Interviewer: An arginine on one of the target's helices meets three side chains of our starting nanobody. The target is an ABC transporter ATP-binding protein from Pseudomonadota.

Target sequence: MTPPSPSLDIHIQLALHSPGRDFKLDAQFMSSARRTALIGPSGSGKSTLLKAVAGLVPGARGHVRVGAEALLDSARQVDLPARERGIGFVFQDYALFPHMTVFQNLMFGVHRLGTRATDAERQRVAALLEQFDLLVLRDARPRHLSGGQRQRVALARALAPQPRLLLLDEPLSALDIPLRERLRSELAEMLDRVQVPVLLVTHDPQDVSALTQAAIHLDHGRVVPPAIA

Starting nanobody: QVQLVESGGGLVQAGGSLRLSCAASGFTSDKVIVHWYRQAPGKEREWVAAILWSSGATHYADSVKGRFTISRDNAKNTVYLQMNSLKPEDTAVYYCNVNELLRSGYWDDYWGQGTQVTVSS

Computed backbone of the complex, before any changes:
Amino acid sequence: MTPPSPSLDIHIQLALHSPGRDFKLDAQFMSSARRTALIGPSGSGKSTLLKAVAGLVPGARGHVRVGAEALLDSARQVDLPARERGIGFVFQDYALFPHMTVFQNLMFGVHRLGTRATDAERQRVAALLEQFDLLVLRDARPRHLSGGQRQRVALARALAPQPRLLLLDEPLSALDIPLRERLRSELAEMLDRVQVPVLLVTHDPQDVSALTQAAIHLDHGRVVPPAIA
Amino acid sequence: QVQLVESGGGLVQAGGSLRLSCAASGFTSDKVIVHWYRQAPGKEREWVAAILWSSGATHYADSVKGRFTISRDNAKNTVYLQMNSLKPEDTAVYYCNVNELLRSGYWDDYWGQGTQVTVSS
Repeated sequence: MTPPSPSLDIHIQLALHSPGRDFKLDAQFMSSARRTALIGPSGSGKSTLLKAVAGLVPGARGHVRVGAEALLDSARQVDLPARERGIGFVFQDYALFPHMTVFQNLMFGVHRLGTRATDAERQRVAALLEQFDLLVLRDARPRHLSGGQRQRVALARALAPQPRLLLLDEPLSALDIPLRERLRSELAEMLDRVQVPVLLVTHDPQDVSALTQAAIHLDHGRVVPPAIA
Repeated sequence: QVQLVESGGGLVQAGGSLRLSCAASGFTSDKVIVHWYRQAPGKEREWVAAILWSSGATHYADSVKGRFTISRDNAKNTVYLQMNSLKPEDTAVYYCNVNELLRSGYWDDYWGQGTQVTVSS
């Protein structure tokens, strides 16, 4: 009898060298939860692990499996470039293009390298604008948006190319504490609408409890047991 | 064919109020966003406010938030911009703009001819 495949099966080995600091990441975990938190202290390697899963850090070895799909498997010489991994990434600062409208930010997410968006892609962007209550903001630029509106745009943009996995890197960390609580609730509601696995990096236990169903603890580049309460 | 007619502009003293109207007809979709833009002499056109026809959801530029209110009257096919506490820097030609989402996923974009608002000090 074989257990069902987990939605995430990750083993990342990576060595980073910089002046005055060497850092080694050797993290292995599996999760079948809809939404999984990666939590740990500053400098534990959480964001580096997330970027390595996305294919944004050269030199990562091991494996990254999302369902049945292998995005990295060093033993089998599988190492998809980031553009082929089908991963939506929401950066800590959201990284919205400030001179583009909300609509243009979402359309950029469907990857326009030498091609025009198809009718299906345009219809999907329109559906995302409606789903995330962004229609009225179609022509607004990021400077005209609240923090919660920017969060919704970043999430919608990451979903526009129909990713197989959504990664969120400290999505609430840059916010003042009172705003953070309100936006956490809004983010939880938005993530309930997301149909793909989510891996979320945070240092805040309130994010873990509110946004995720499983937690992976990272410390000094390794997965560790959770602290005993 | 979508038809847009603005009205309600004029001359008003600072601190005063005006209500602009945009009579809009010919939509084939209920997914319509109506905007007000303005353009002062020698400046680029700037966005002021938006309303989603179907839900009445609104959004405002920071420079007008709390002073201007966009609203709709579906029975009259008209969108209003109520402008209160007007300042000389609000002087501009105000344009009604409509984005209509088609079933194909393309957006049609329509502009009115504009109505002049002048706020004297």

How do the two fit together?

Designer: That arginine is R138, numbering each chain sequentially rather than by an antibody scheme. Binder I33 and W107 rest against it, and N99 hydrogen-bonds to it. All structures and binding effects here are computed, not measured.

Interviewer: The first round pairs binder substitutions T58H and S104H. What happens?

Designer: Predicted binding improves, so this becomes the template, the design that later rounds build on and are compared with. In CDR3, serine only grazes target D119 and Q123, whereas the larger H104 lies against D119 and hydrogen-bonds to Q123. Binder R103 loses its backbone bond to Q123, and K31 settles against target E130. CDR2 position 58 skims target V136 either way, making H104 the likelier contributor, though it isn't tested alone.

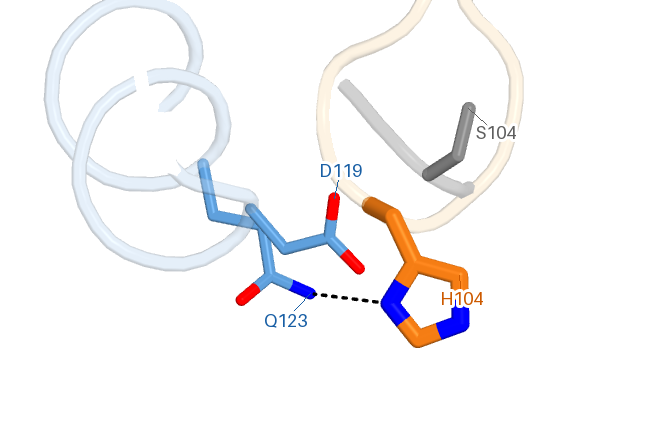
S104H beside target D119 and Q123, with the old side chain gray, the new one orange and target residues blue. Here and below, any dashes link polar atoms that lie close in one sampled model; the text counts only contacts that most of the models share.

Interviewer: What about K31H in CDR1?

Designer: It is predicted to bind far more weakly. Lysine forms a salt bridge with target E130, while the variant cannot be placed reliably. Histidine, shorter and mostly neutral, probably cannot replace that pairing.

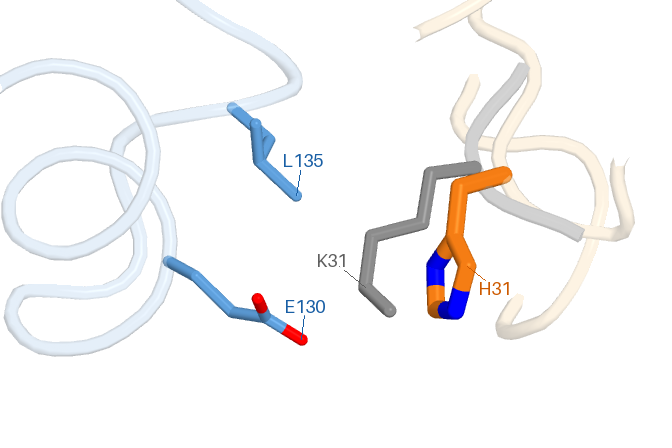
K31H overlaid on the template's pose, near target E130 and L135.

Interviewer: And I33L with I51L?

Designer: The pair underperforms in silico. In CDR1, L33 keeps the contact with target R138 and adds V136, which CDR2 position 51 hardly reaches before or after. Binder A57 also gains V136, but A61 loses target H144. These contacts don't clearly explain the decline.

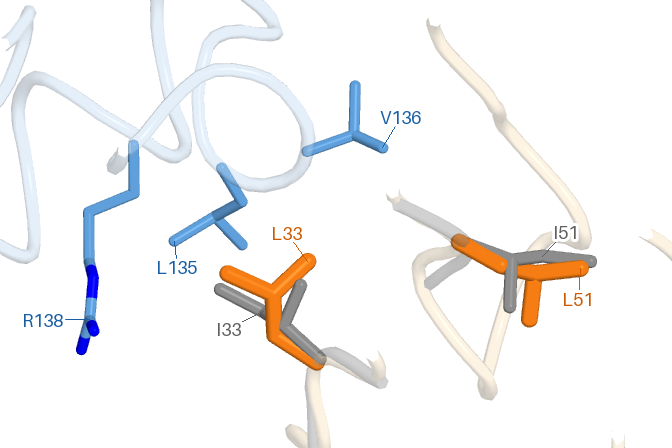
I33L and I51L with target L135, V136 and R138.

Interviewer: How does Y106D in CDR3 fare?

Designer: Predicted binding is essentially unchanged, and the template keeps tyrosine. Y106 lies along target R122 and hydrogen-bonds to it and D119. Aspartate makes a salt bridge with R122, perhaps offset by repulsion from D119 and the loss of binder H104's bond to Q123.

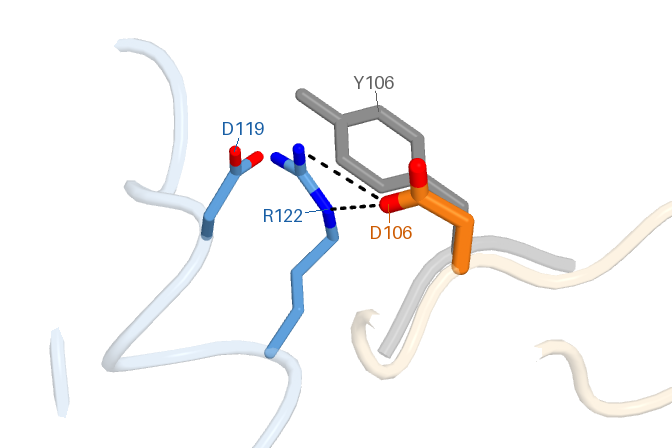
Y106D with target D119 and R122.

Interviewer: What does K31V do?

Designer: It is expected to give a much weaker binder. No dependable pose emerges, and valine has neither the reach nor the charge that lysine offers target E130.

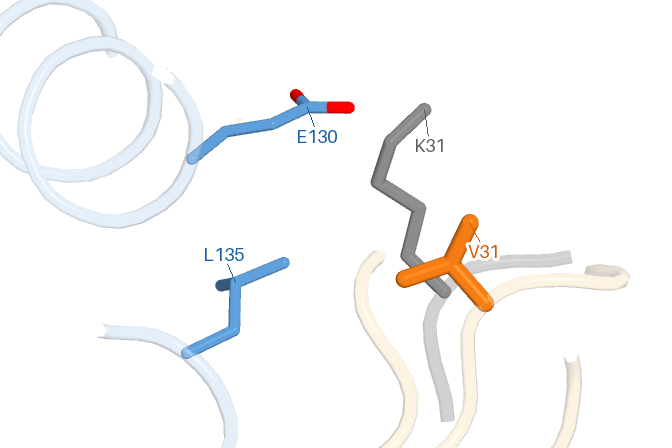
K31V overlaid on the template's pose, near target E130 and L135.

Interviewer: And L101M with G105L, both in CDR3?

Designer: Predicted binding is greatly reduced. In the template, L101 sits against target A126, and G105 just brushes R122, Q123 and A126. Reshaping the loop may spoil its fit along that helix, but the variant's placement is uncertain and neither substitution is isolated.

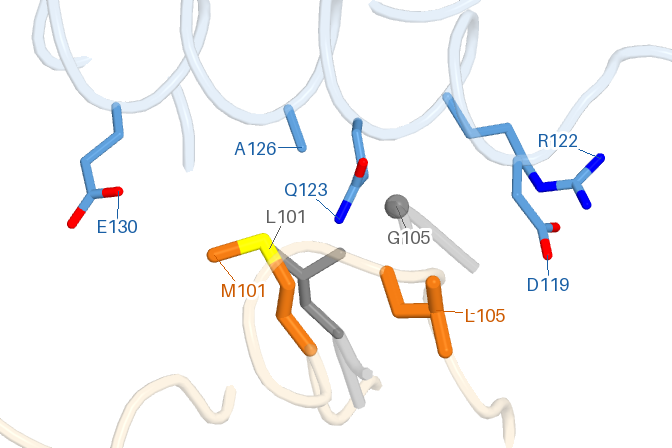
L101M and G105L with target D119, R122, Q123, A126 and E130.

Interviewer: What comes of H58T with W107F?

Designer: Together they are predicted to impair binding. Position 58 still skims target V136. In CDR3, phenylalanine keeps tryptophan's contacts with target F103, L135 and R138 and adds L129, while binder I33 loses R138. The smaller ring may fill this largely hydrophobic patch less well, though the reversion could also matter.

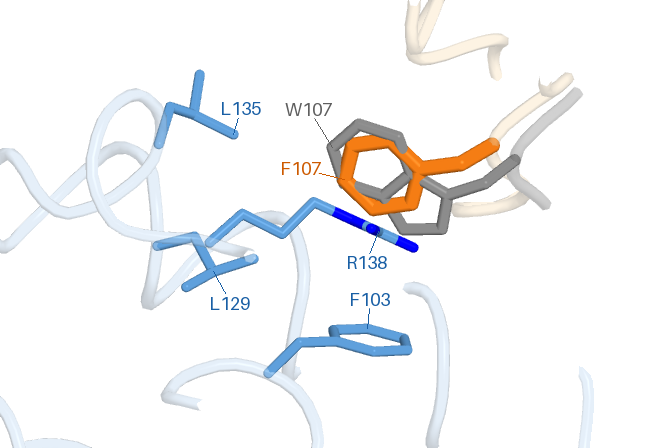
W107F with target F103, L129, L135 and R138.

Interviewer: How about L52S with Y106L?

Designer: This variant underperforms badly in silico. In CDR2, serine gives up leucine's contact with target L135 and scarcely reaches V136. L106 loses tyrosine's bonds to D119 and R122 and finds no lasting partner. Binder I33 shifts from R138 to V136, and H104's bond to Q123 disappears. Either substitution could be responsible.

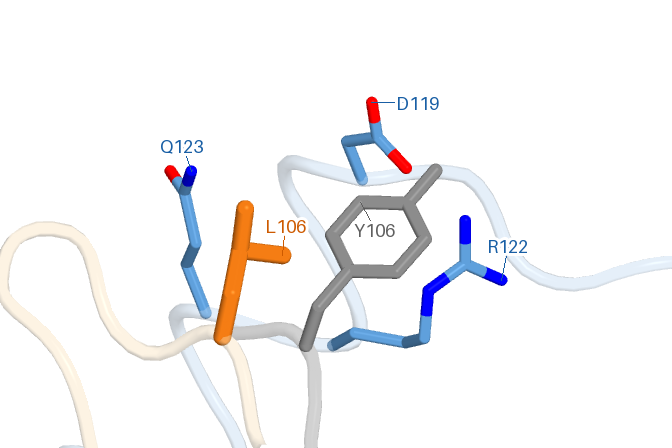
Y106L with target D119, R122 and Q123.

Interviewer: And A57Q with L101I?

Designer: The design is predicted to bind much more weakly, with no convincing pose. In the template, CDR2's A57 lightly touches target V136 and L101 meets A126. A longer glutamine or isoleucine's branch near the backbone might crowd these spots, but that is conjecture.

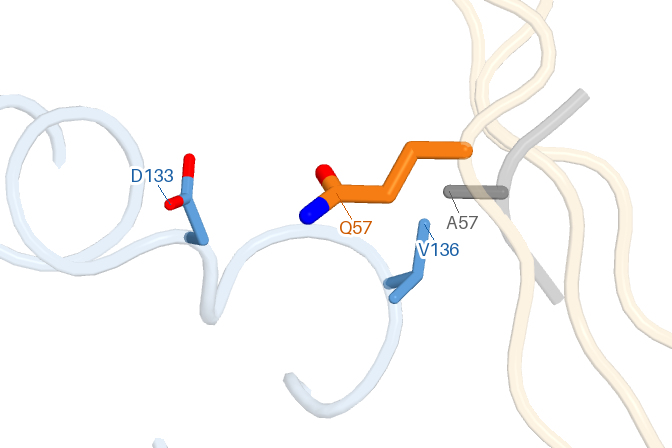
A57Q with target D133 and V136.

Interviewer: What happens with N99E and Y106P in CDR3?

Designer: Predicted binding drops sharply, and the new contacts cannot be trusted. The originals hydrogen-bond to the target, N99 to R138 and Y106 to D119 and R122. Glutamate could be too long despite its complementary charge, or proline could distort the loop.

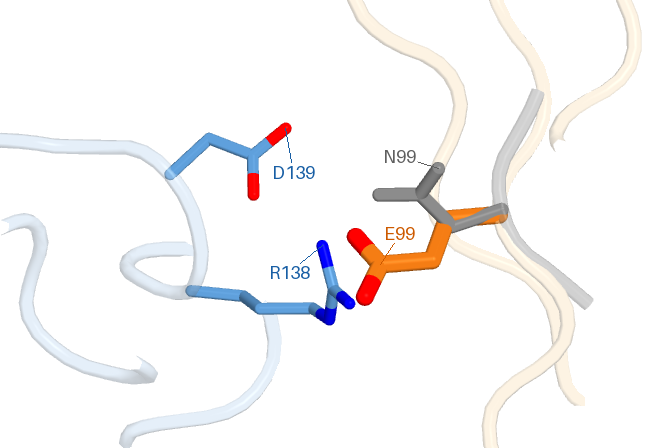
N99E overlaid on the template's pose, near target R138 and D139.

Interviewer: What about G105R?

Designer: It is predicted to impair binding severely. Where glycine brushes the target helix, arginine holds no stable contact. Three binder neighbours lose interactions too: L101 with target A126, H104 with Q123 and Y106 with D119. The long cation, possibly repelled by target R122, seems to unsettle the loop.

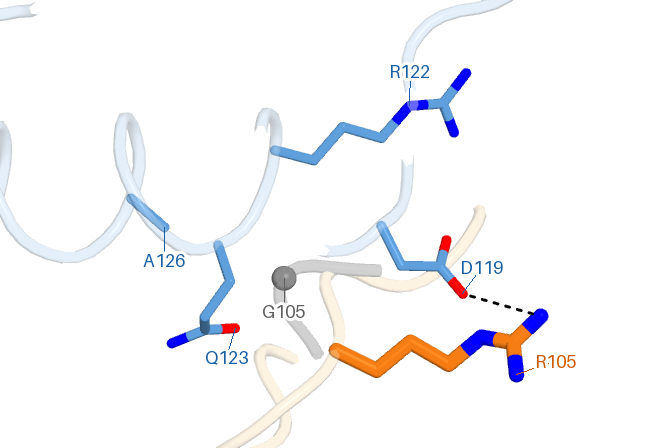
G105R with target D119, R122, Q123 and A126.

Interviewer: And L52R with W107T?

Designer: The pair underperforms by a wide margin in silico, leaving the pose in doubt. In the template, L52 and W107 both lean on target L135, and W107 also covers F103 and R138. A charged arginine and a small threonine probably suit that greasy surface poorly, though their effects cannot be separated.

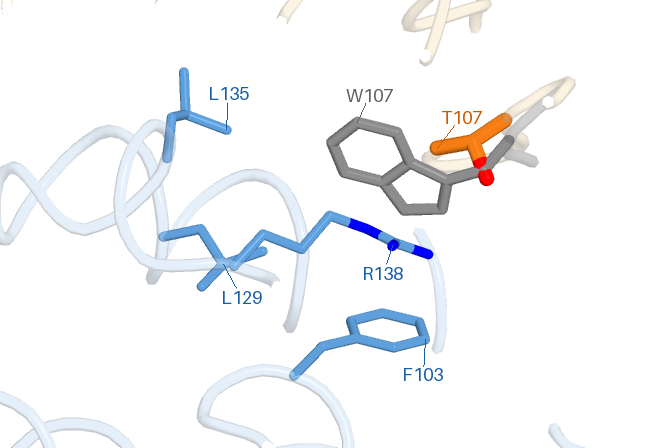
W107T overlaid on the template's pose, near target F103, L129, L135 and R138.

Interviewer: How does K31Y fare?

Designer: That is expected to be a far weaker binder, with no well-defined placement. Histidine, valine and tyrosine differ in shape, but all lack lysine's dependable positive charge, which suggests that the salt bridge to target E130 matters.

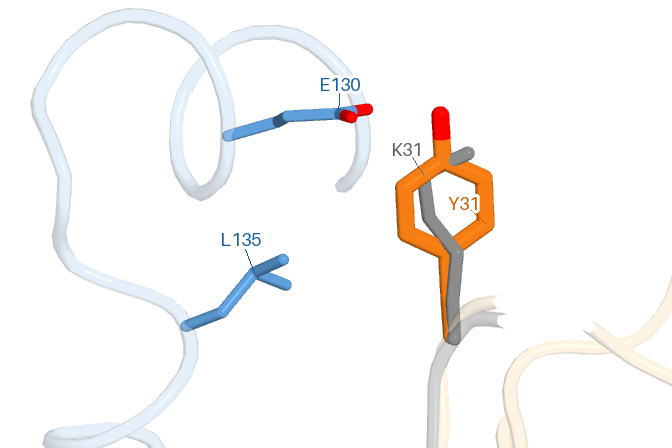
K31Y overlaid on the template's pose, near target E130 and L135.

Interviewer: What does G105I do?

Designer: Predicted binding stays about level, so the template keeps glycine. Isoleucine rests against target D119 and R122, more contact than glycine makes, but binder H104 loses its bond to Q123. The two effects may cancel, and bulk alone seems tolerable here.

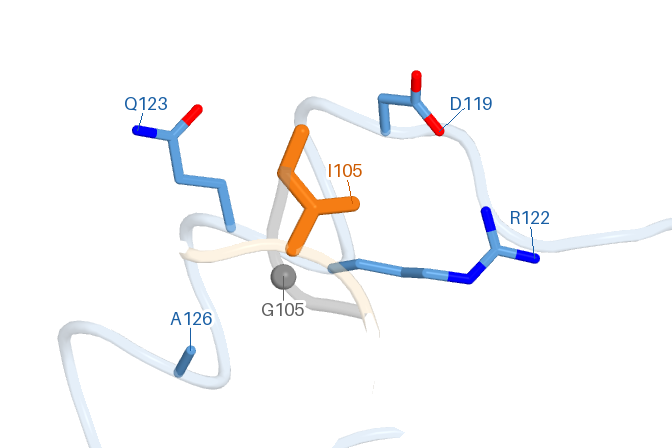
G105I with target D119, R122, Q123 and A126.

Interviewer: And N97K, at the start of CDR3?

Designer: It is predicted to bind more tightly and becomes the template. Asparagine hardly reaches target D139, whereas the longer, positive lysine forms a salt bridge with it. That apparently outweighs the like charge of nearby target R138.

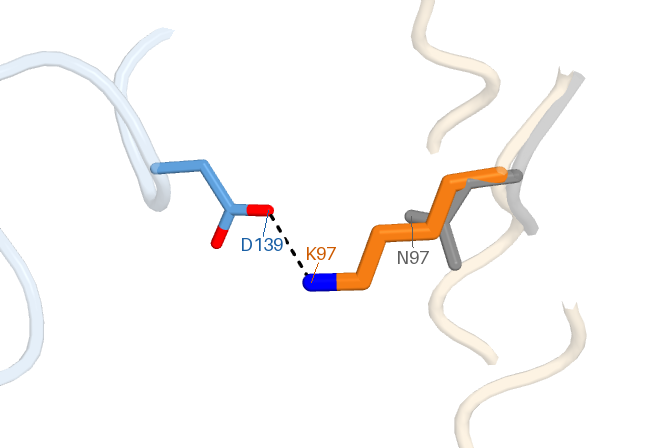
N97K with target D139.

Interviewer: Which design is best overall?

Designer: The one carrying T58H, S104H and N97K. It outperforms the starting nanobody in silico, and its interface is modelled with moderate confidence.

Final nanobody: QVQLVESGGGLVQAGGSLRLSCAASGFTSDKVIVHWYRQAPGKEREWVAAILWSSGAHHYADSVKGRFTISRDNAKNTVYLQMNSLKPEDTAVYYCKVNELLRHGYWDDYWGQGTQVTVSS

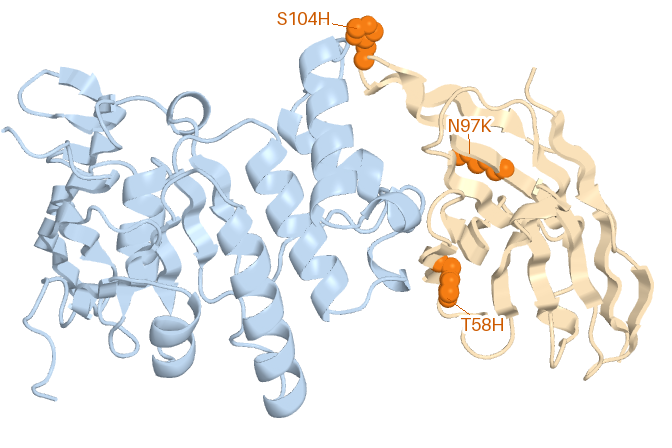
The final complex, with the target pale blue, the binder pale orange and the side chains changed by T58H, N97K and S104H as orange spheres.

Interviewer: So what does this target want from a binder?

Designer: The predictions favor lysines at binder positions 31 and 97, paired with target E130 and D139. They favor hydrophobic L52 and W107 over target L135, with binder I33, N99 and W107 surrounding R138. Along the target helix, binder L101 meets A126, while H104 and Y106 offer rings that hydrogen-bond to Q123, D119 and R122. Binder H35, Y37, W47 and H59, never varied, cover the area around target D139 and H144.

The predictions argue against removing the charge at binder position 31 or putting arginine at 105. Less certainly, since these substitutions come in pairs, they also discourage shrinking W107, making position 52 polar, or replacing N99 or L101.